Researcher: A histidine sits on a helix among the largely hydrophobic residues of this site. The target is a DUF4286 family protein from Sphingomonadaceae, and the binder is a nanobody, each numbered sequentially along its chain.

Target: MASYILVVPSNAKPGQDEEYNRWYDDTHLGDLLAIPGVTKGRRFNADPASPSPPEANYLAIYEIEAEDGAEVLAELGRRAQAGEMEISPTLDTASARMMLYKAR

Starting nanobody: QVQLQESGGGLVQAGGSLRLSCAASGRDFDDYNMAWFRQTPGKEREFVAAILAYLGLTLYADSVKGRLTISRGNAKNTVSLQMNVLKPDDTAVYYCAAADFSKPKEYAYWGQGTQVTVSS

Backbone model:
Amino acid sequence: MASYILVVPSNAKPGQDEEYNRWYDDTHLGDLLAIPGVTKGRRFNADPASPSPPEANYLAIYEIEAEDGAEVLAELGRRAQAGEMEISPTLDTASARMMLYKAR
Amino acid sequence: QVQLQESGGGLVQAGGSLRLSCAASGRDFDDYNMAWFRQTPGKEREFVAAILAYLGLTLYADSVKGRLTISRGNAKNTVSLQMNVLKPDDTAVYYCAAADFSKPKEYAYWGQGTQVTVSS
Repeated sequence: MASYILVVPSNAKPGQDEEYNRWYDDTHLGDLLAIPGVTKGRRFNADPASPSPPEANYLAIYEIEAEDGAEVLAELGRRAQAGEMEISPTLDTASARMMLYKAR
Repeated sequence: QVQLQESGGGLVQAGGSLRLSCAASGRDFDDYNMAWFRQTPGKEREFVAAILAYLGLTLYADSVKGRLTISRGNAKNTVSLQMNVLKPDDTAVYYCAAADFSKPKEYAYWGQGTQVTVSS
């Protein structure tokens, strides 16, 4: 068993932040938390006080407890492709990143 | 308005390799999941591999896992399927398909297919 975080910066498409954030808060966080091994998730806004520009306007961080974090990512992809997890058309796909870090 | 065109099919000996390519035109496919399906005569079309618009995640059917690799091509609106260690059972017509990333079960666009034949 190992601990990870999944770091997911992304933007809404231009002018669509309200619907994007509604989808993320009301649906997407819950869908991520439903994946076996995902134990916590929280969203953040980019802050103007940041010394370096944040990668995107929005950030989600998830905590994961799993034998192998890659299996959690594979299940995420399977659900998204199967339509078992709604992905809002307001997501700017080019802006989205997903970075996995394992606890030291 | 939209066309998908496969290429790279052909005859190959078992254990060999082929690289299929799909060129898309008529629109930007950045917001599309791109997939390969295959079909043998008398059977239903089966999923082979997909690359999602969502984070570039890739998915493979169990029967091809570890042997095939899907990727987006260097050229805009292209997707490739690198096929290694080919088996006679891989013989089929291979189709490129596209679905809006927010409607992932609705493959709205399909190519005409390219034949892959693997001889023993």

How do they meet?

Modeller: Every structure and outcome here is computed, with changes in binding judged by how a structure predictor rates each variant's interface. The binder's Y54, in CDR2, hydrogen-bonds to that histidine, the target's H28. Binder leucines 52, 57 and 59 lie along the target helix around G77, and D31 forms a salt bridge with the target's K13.

Researcher: With that as the baseline, what does D30Y/P104I do?

Modeller: It is far less likely to bind, by the model. The binder's D30 in CDR1 grazes the target's T93, and P104 in CDR3 rests against Q81. The variant has no reliable pose, so contacts cannot explain the loss.

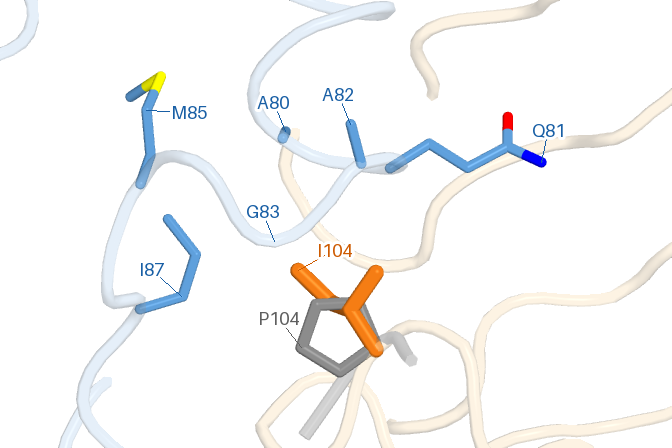
P104I near the target's Q81 and A82, with the old side chain gray, the new one orange and target residues blue. Only one of the repeated predictions is pictured each time, with dashes for its possible hydrogen bonds; the description keeps to bonds found in a majority of the models.

Researcher: And L52Y/Y107T, in CDR2 and CDR3?

Modeller: The calculation strongly disfavors it. Tyrosine 52 adds hydrogen bonds to the target's backbone at G77 and Q81, but the binder's L59 leaves G77 and P104 leaves Q81. Threonine 107 loses the old tyrosine's faint touch on Q81. The ring at 52 may crowd its neighbours off the helix.

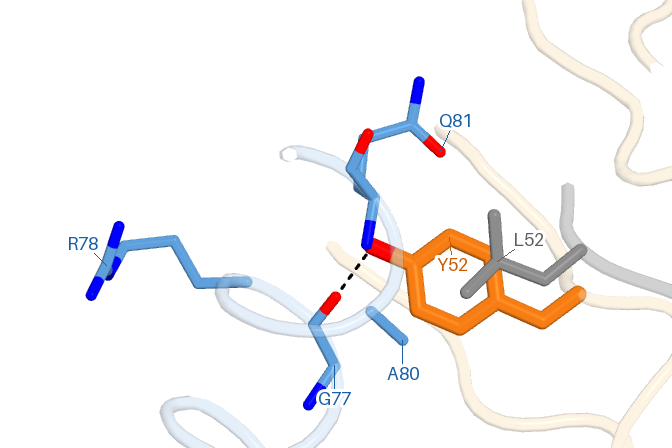
L52Y beside the target's G77, A80 and Q81.

Researcher: What about L55F/L57K, both in CDR2?

Modeller: Predicted binding is about the same, so the baseline stays. Position 55 trades the target's A96 and R97 for L76 while keeping M98, and lysine 57 moves from L76 and G77 to A74. The phenylalanine may cover what the lysine vacates.

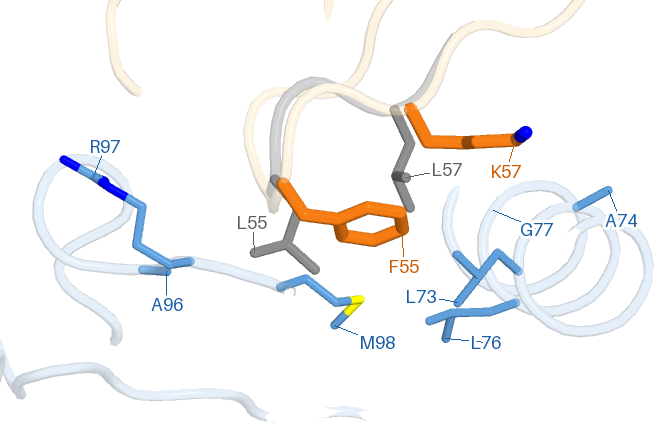
L55F/L57K with the target's A74, L76 and M98.

Researcher: Suppose L52Y comes with P104L?

Modeller: Expect a much weaker binder. The original residues both touch the target's Q81, but the variant cannot be placed confidently. Both substitutions affect positions changed in earlier losses, so neither can be singled out.

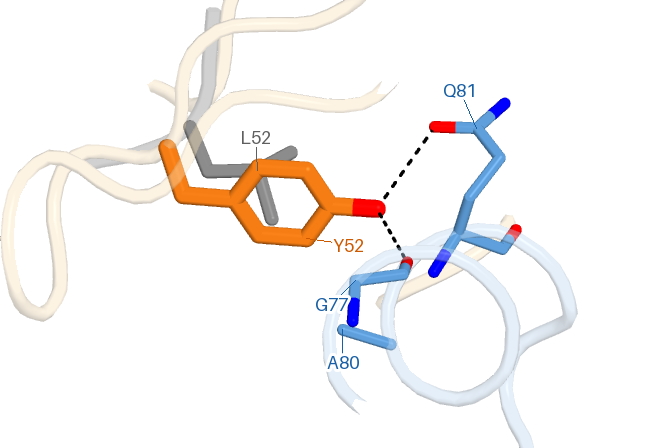
L52Y near the target's G77, A80 and Q81.

Researcher: How does D28T/S102N/P104N fare?

Modeller: It is less likely to bind, by the model. Binder position 28 makes no lasting contact either way. In CDR3, asparagine 102 gives up serine's contact with the target's P89 and only brushes I87, while asparagine 104 stays against Q81. The binder's Y54 shifts from L91 toward A80 and M85.

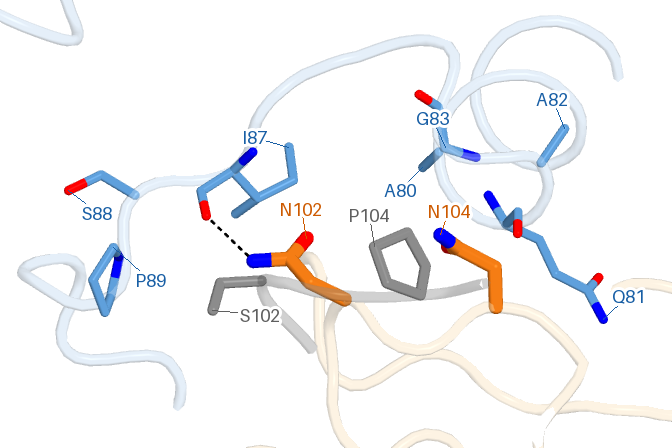
S102N/P104N with the target's Q81, I87 and P89.

Researcher: And S102N/P104N alone?

Modeller: The calculation disfavors that too, so the loss does not require D28T. Asparagine 104 hydrogen-bonds to the target's G83 backbone, but 102 only skims I87 and P89, and the binder's F101 and K105 lose T93 and A82, respectively. Proline restricts the backbone, so replacing it may loosen CDR3.

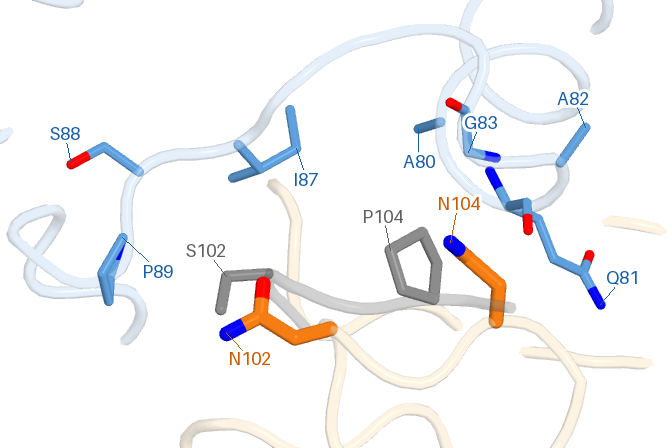
S102N/P104N with the target's G83, I87 and P89.

Researcher: What comes of A99S/F101I/K105Q, all in CDR3?

Modeller: It is expected to be a stronger binder and becomes the baseline. Glutamine 105 keeps lysine's contact with the target's A82 and adds a hydrogen bond to the Q81 backbone, plausibly securing the loop. Isoleucine 101 touches only I87, whereas phenylalanine also reached S88, P89, L91 and T93, so broader contact is not necessarily better. Position 99 stays off the target, and no substitution earns the credit alone.

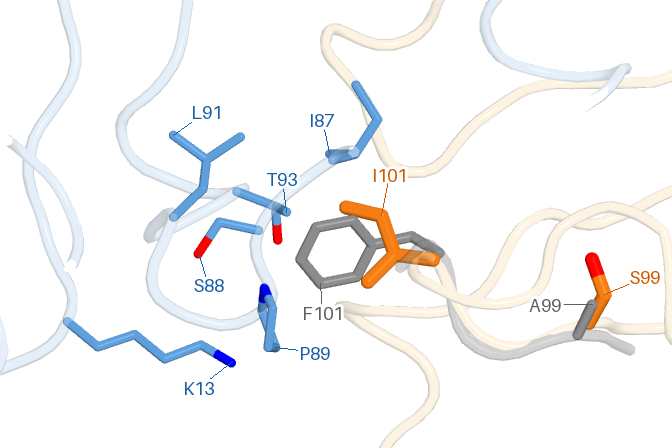
F101I/A99S with the target's I87, P89 and T93.

Researcher: Back in CDR2, what about L55G/L59V?

Modeller: The calculation favors it, and both substitutions carry forward. Valine 59 touches the target's G77, R78 and Q81, as leucine did. Glycine 55 largely gives up A96, R97 and M98, but the binder's Y54 now reaches A96 and M98, and L57 gains M98. Removing a side chain may let its neighbours settle closer.

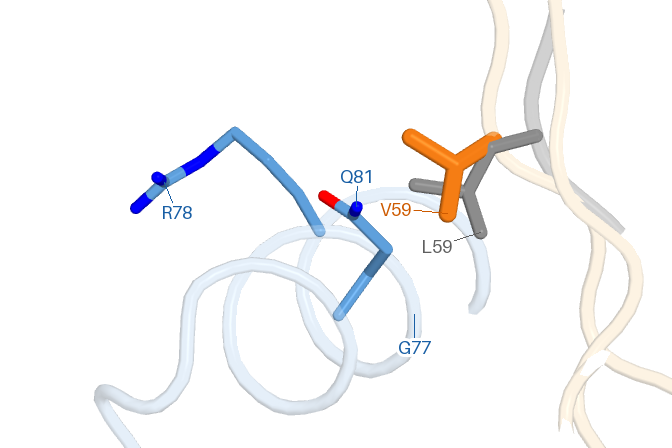
L59V against the target's G77, R78 and Q81.

Researcher: And V59L/Q105R?

Modeller: That is expected to be a weaker binder. Leucine 59 meets the same target residues as valine. Arginine 105 keeps A82 but loses the hydrogen bond to the Q81 backbone, the only visible change.

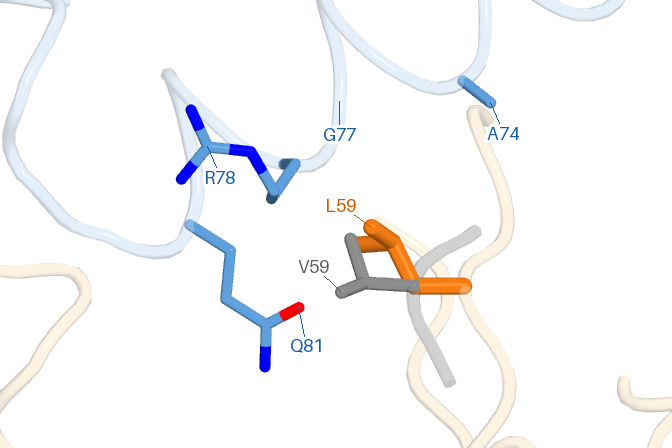
V59L beside the target's G77, R78 and Q81.

Researcher: What if Q105R comes with E106D?

Modeller: The model finds it about as likely to bind, and the baseline stands. The same hydrogen bond disappears, and binder position 106 has no stable contact before or after. That bond therefore looks dispensable, which points to V59L in the previous loss, unless E106D compensates here.

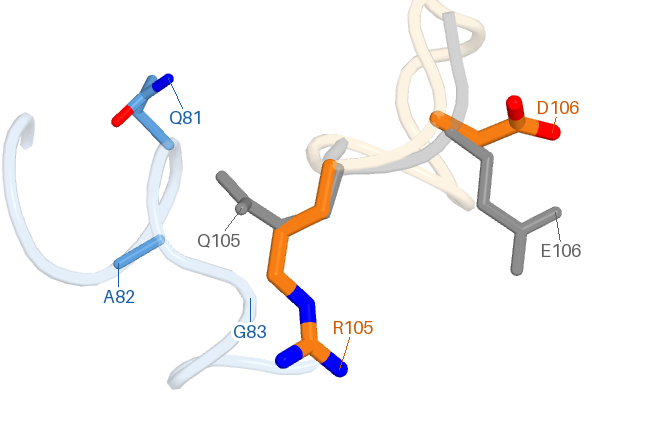
Q105R/E106D near the target's Q81, A82 and G83.

Researcher: How about D30F/L57V?

Modeller: The calculation has no real preference, so neither is kept. Binder position 30 hydrogen-bonds to the target's T93 through its backbone, which phenylalanine can do as well as aspartate. The shorter valine 57 keeps M98 but loses L76 and G77, while the binder's Y54 gains V8.

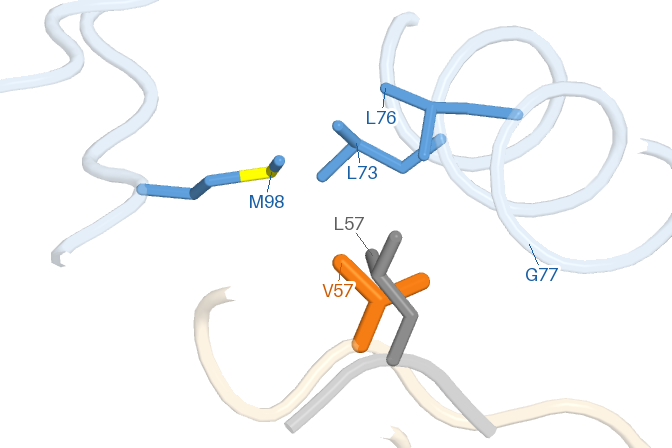
L57V with the target's L76, G77 and M98.

Researcher: And L57I/V59S?

Modeller: Binding is less likely, by the model. Isoleucine 57 retains the target's L76 and M98 but loses G77. Serine 59 retains only Q81, and the binder's L52 also leaves G77. A small polar side chain probably covers this helix less well than valine does.

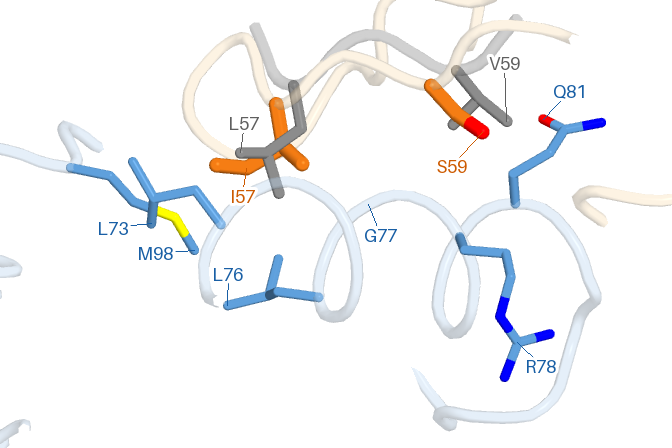
L57I/V59S with the target's L76, G77, Q81 and M98.

Researcher: What happens with I101N/Q105Y?

Modeller: A far weaker binder is predicted. Asparagine 101 only grazes the target's I87 and T93, where isoleucine sat against I87. Tyrosine 105 lies over A82 and G83 without the bond to Q81, and the binder's V59 loses Q81. Since that bond seemed dispensable, I suspect the lost hydrophobic contact at 101 or the bulk at 105.

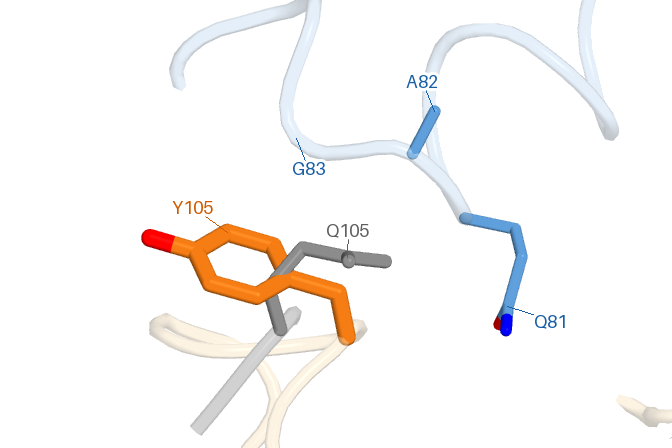
Q105Y beside the target's Q81, A82 and G83.

Researcher: And D31Y/L52H/A53T, across CDR1 and CDR2?

Modeller: The calculation heavily disfavors it. Tyrosine 31 touches the target's P89 but forfeits aspartate's salt bridge to K13 and hydrogen bond to T93. Histidine 52 keeps A80 while losing G77 and Q81, and threonine 53 meets T93 as alanine did. Either the missing charge or the ring at 52 could be responsible.

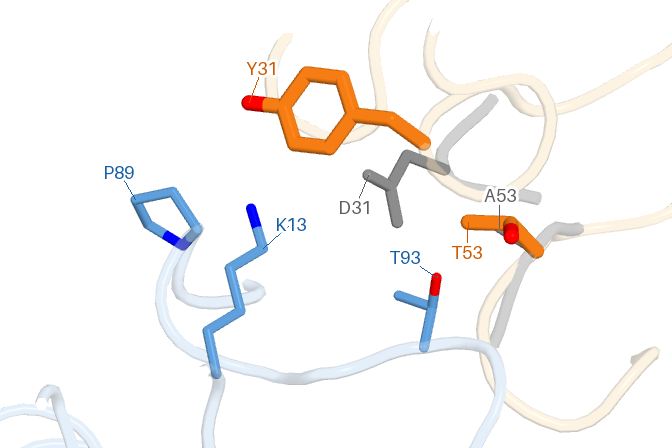
D31Y/A53T with the target's K13, P89 and T93.

Researcher: What does L52I/G56N give?

Modeller: It is more likely to bind, by the model, and is the new baseline. Isoleucine 52 keeps the target's Q81 but leaves G77 and A80, asparagine 56 has no persistent contact, and the binder's Y54 gains V8. That gain also appeared in a neutral variant, so the contacts do not really explain the improvement.

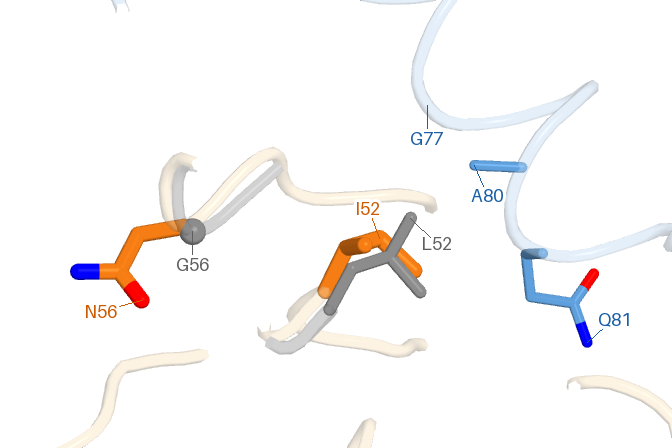
L52I near the target's G77, A80 and Q81.

Researcher: And D30G/S102P/Y107W?

Modeller: It is expected to be a much weaker binder. Glycine 30 keeps the backbone bond to the target's T93, and proline 102 still meets P89. Tryptophan 107 touches Q81 but lacks tyrosine's hydroxyl and loses the hydrogen bond. The binder's framework residue F47 also leaves Q81, and the D31 salt bridge breaks, perhaps because glycine loosens CDR1.

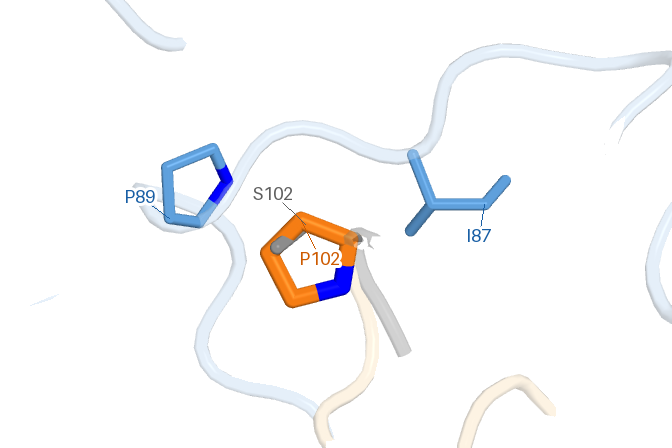
S102P beside the target's I87 and P89.

Researcher: What about restoring leucines with I52L/V59L?

Modeller: The model makes it far less likely to bind. Leucine 52 regains the target's G77, and 59 keeps its partners. Yet the binder's F47 loses Q81, A53 loses T93 and Y54 loses V8. Isoleucine and valine branch close to the backbone, and that shape may seat CDR2 better.

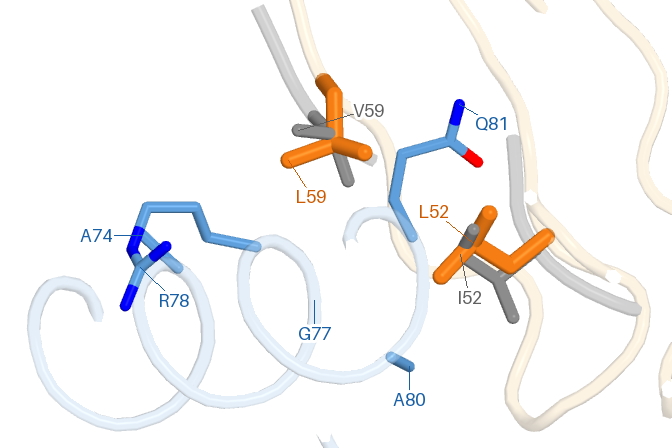
I52L/V59L with the target's G77, R78 and Q81.

Researcher: How does Y54D/G55S/L57F do?

Modeller: The calculation is strongly against it. The binder's Y54 hydrogen-bonds to the target's H28 and nestles among V8, I87, L91, A96 and M98, whereas aspartate touches only A94. Serine 55 loses glycine's faint contacts, and phenylalanine 57 keeps leucine's. Swapping a ring for a short charged group in a hydrophobic pocket is the likeliest cause.

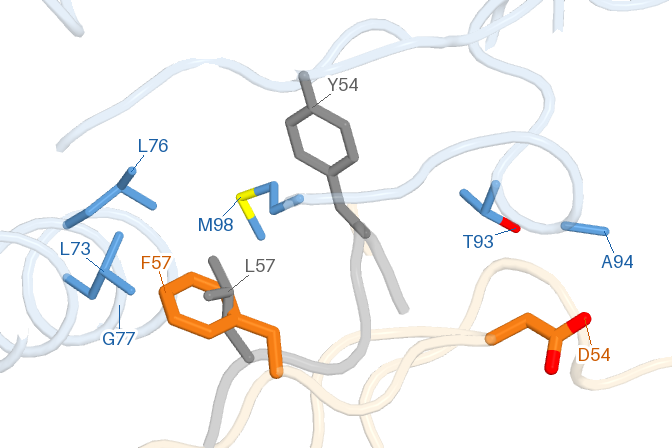
Y54D/L57F with the target's L76, A94 and M98, the old binder overlaid on the new pose.

Researcher: And V59F/S102A?

Modeller: Expect a weaker binder. Phenylalanine 59 keeps the target's R78 but loses G77 and Q81, and alanine 102 leaves P89, just brushing I87. The binder's Y107 also loses its hydrogen bond to Q81. The ring may be too large to lie against the helix.

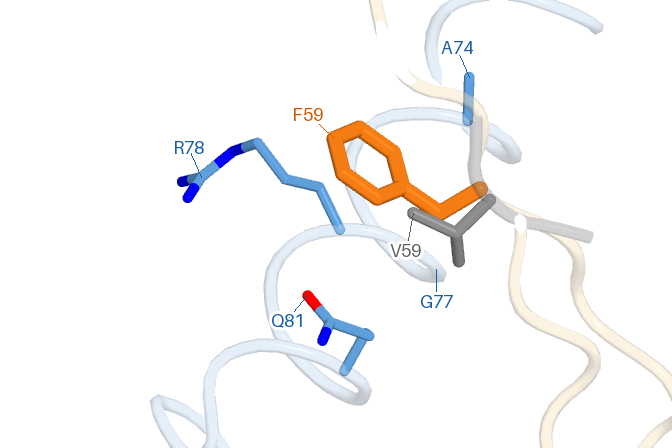
V59F beside the target's G77, R78 and Q81.

Researcher: Which design comes out best?

Modeller: The one carrying L52I/L55G/G56N/L59V/A99S/F101I/K105Q. It is far more likely to bind than the start, by the model, and its predicted interface is confident.

Final nanobody: QVQLQESGGGLVQAGGSLRLSCAASGRDFDDYNMAWFRQTPGKEREFVAAIIAYGNLTVYADSVKGRLTISRGNAKNTVSLQMNVLKPDDTAVYYCAASDISKPQEYAYWGQGTQVTVSS

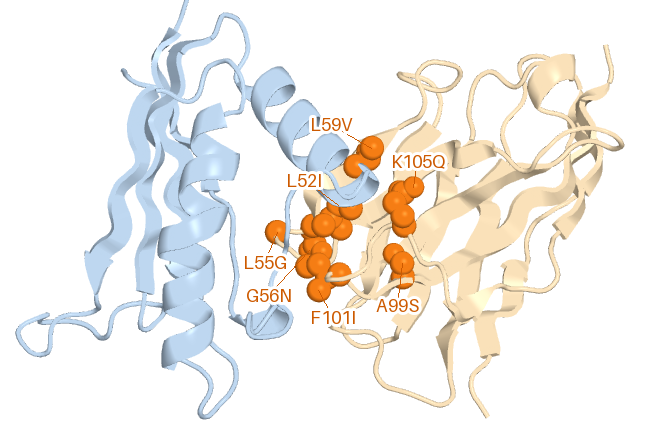
The final complex, with the target pale blue, the binder pale orange and side chains that differ from the start as orange spheres.

Researcher: So what does this target want from a binder?

Modeller: The predictions favor a tyrosine at binder position 54, bonded to the target's H28 within the hydrophobic pocket, with glycine beside it at 55. Along the helix from G77 to Q81 they favor compact, branched hydrophobic residues, isoleucine at 52 and valine at 59. The favored design also has D31 paired with the target's K13, I101 against I87, S102 against P89, and P104 and Y107 around Q81. Binder positions 30, 57 and 105 tolerate some changes.

Because substitutions came in groups, the cautions are inferences. The predictions lean against rings at 52, against leucine, serine or phenylalanine in place of V59, and against replacing D31, Y54, S102, P104 or Y107. They also disfavor asparagine at 101 paired with tyrosine at 105, and an extra hydrogen bond does not reliably make up for disturbed packing.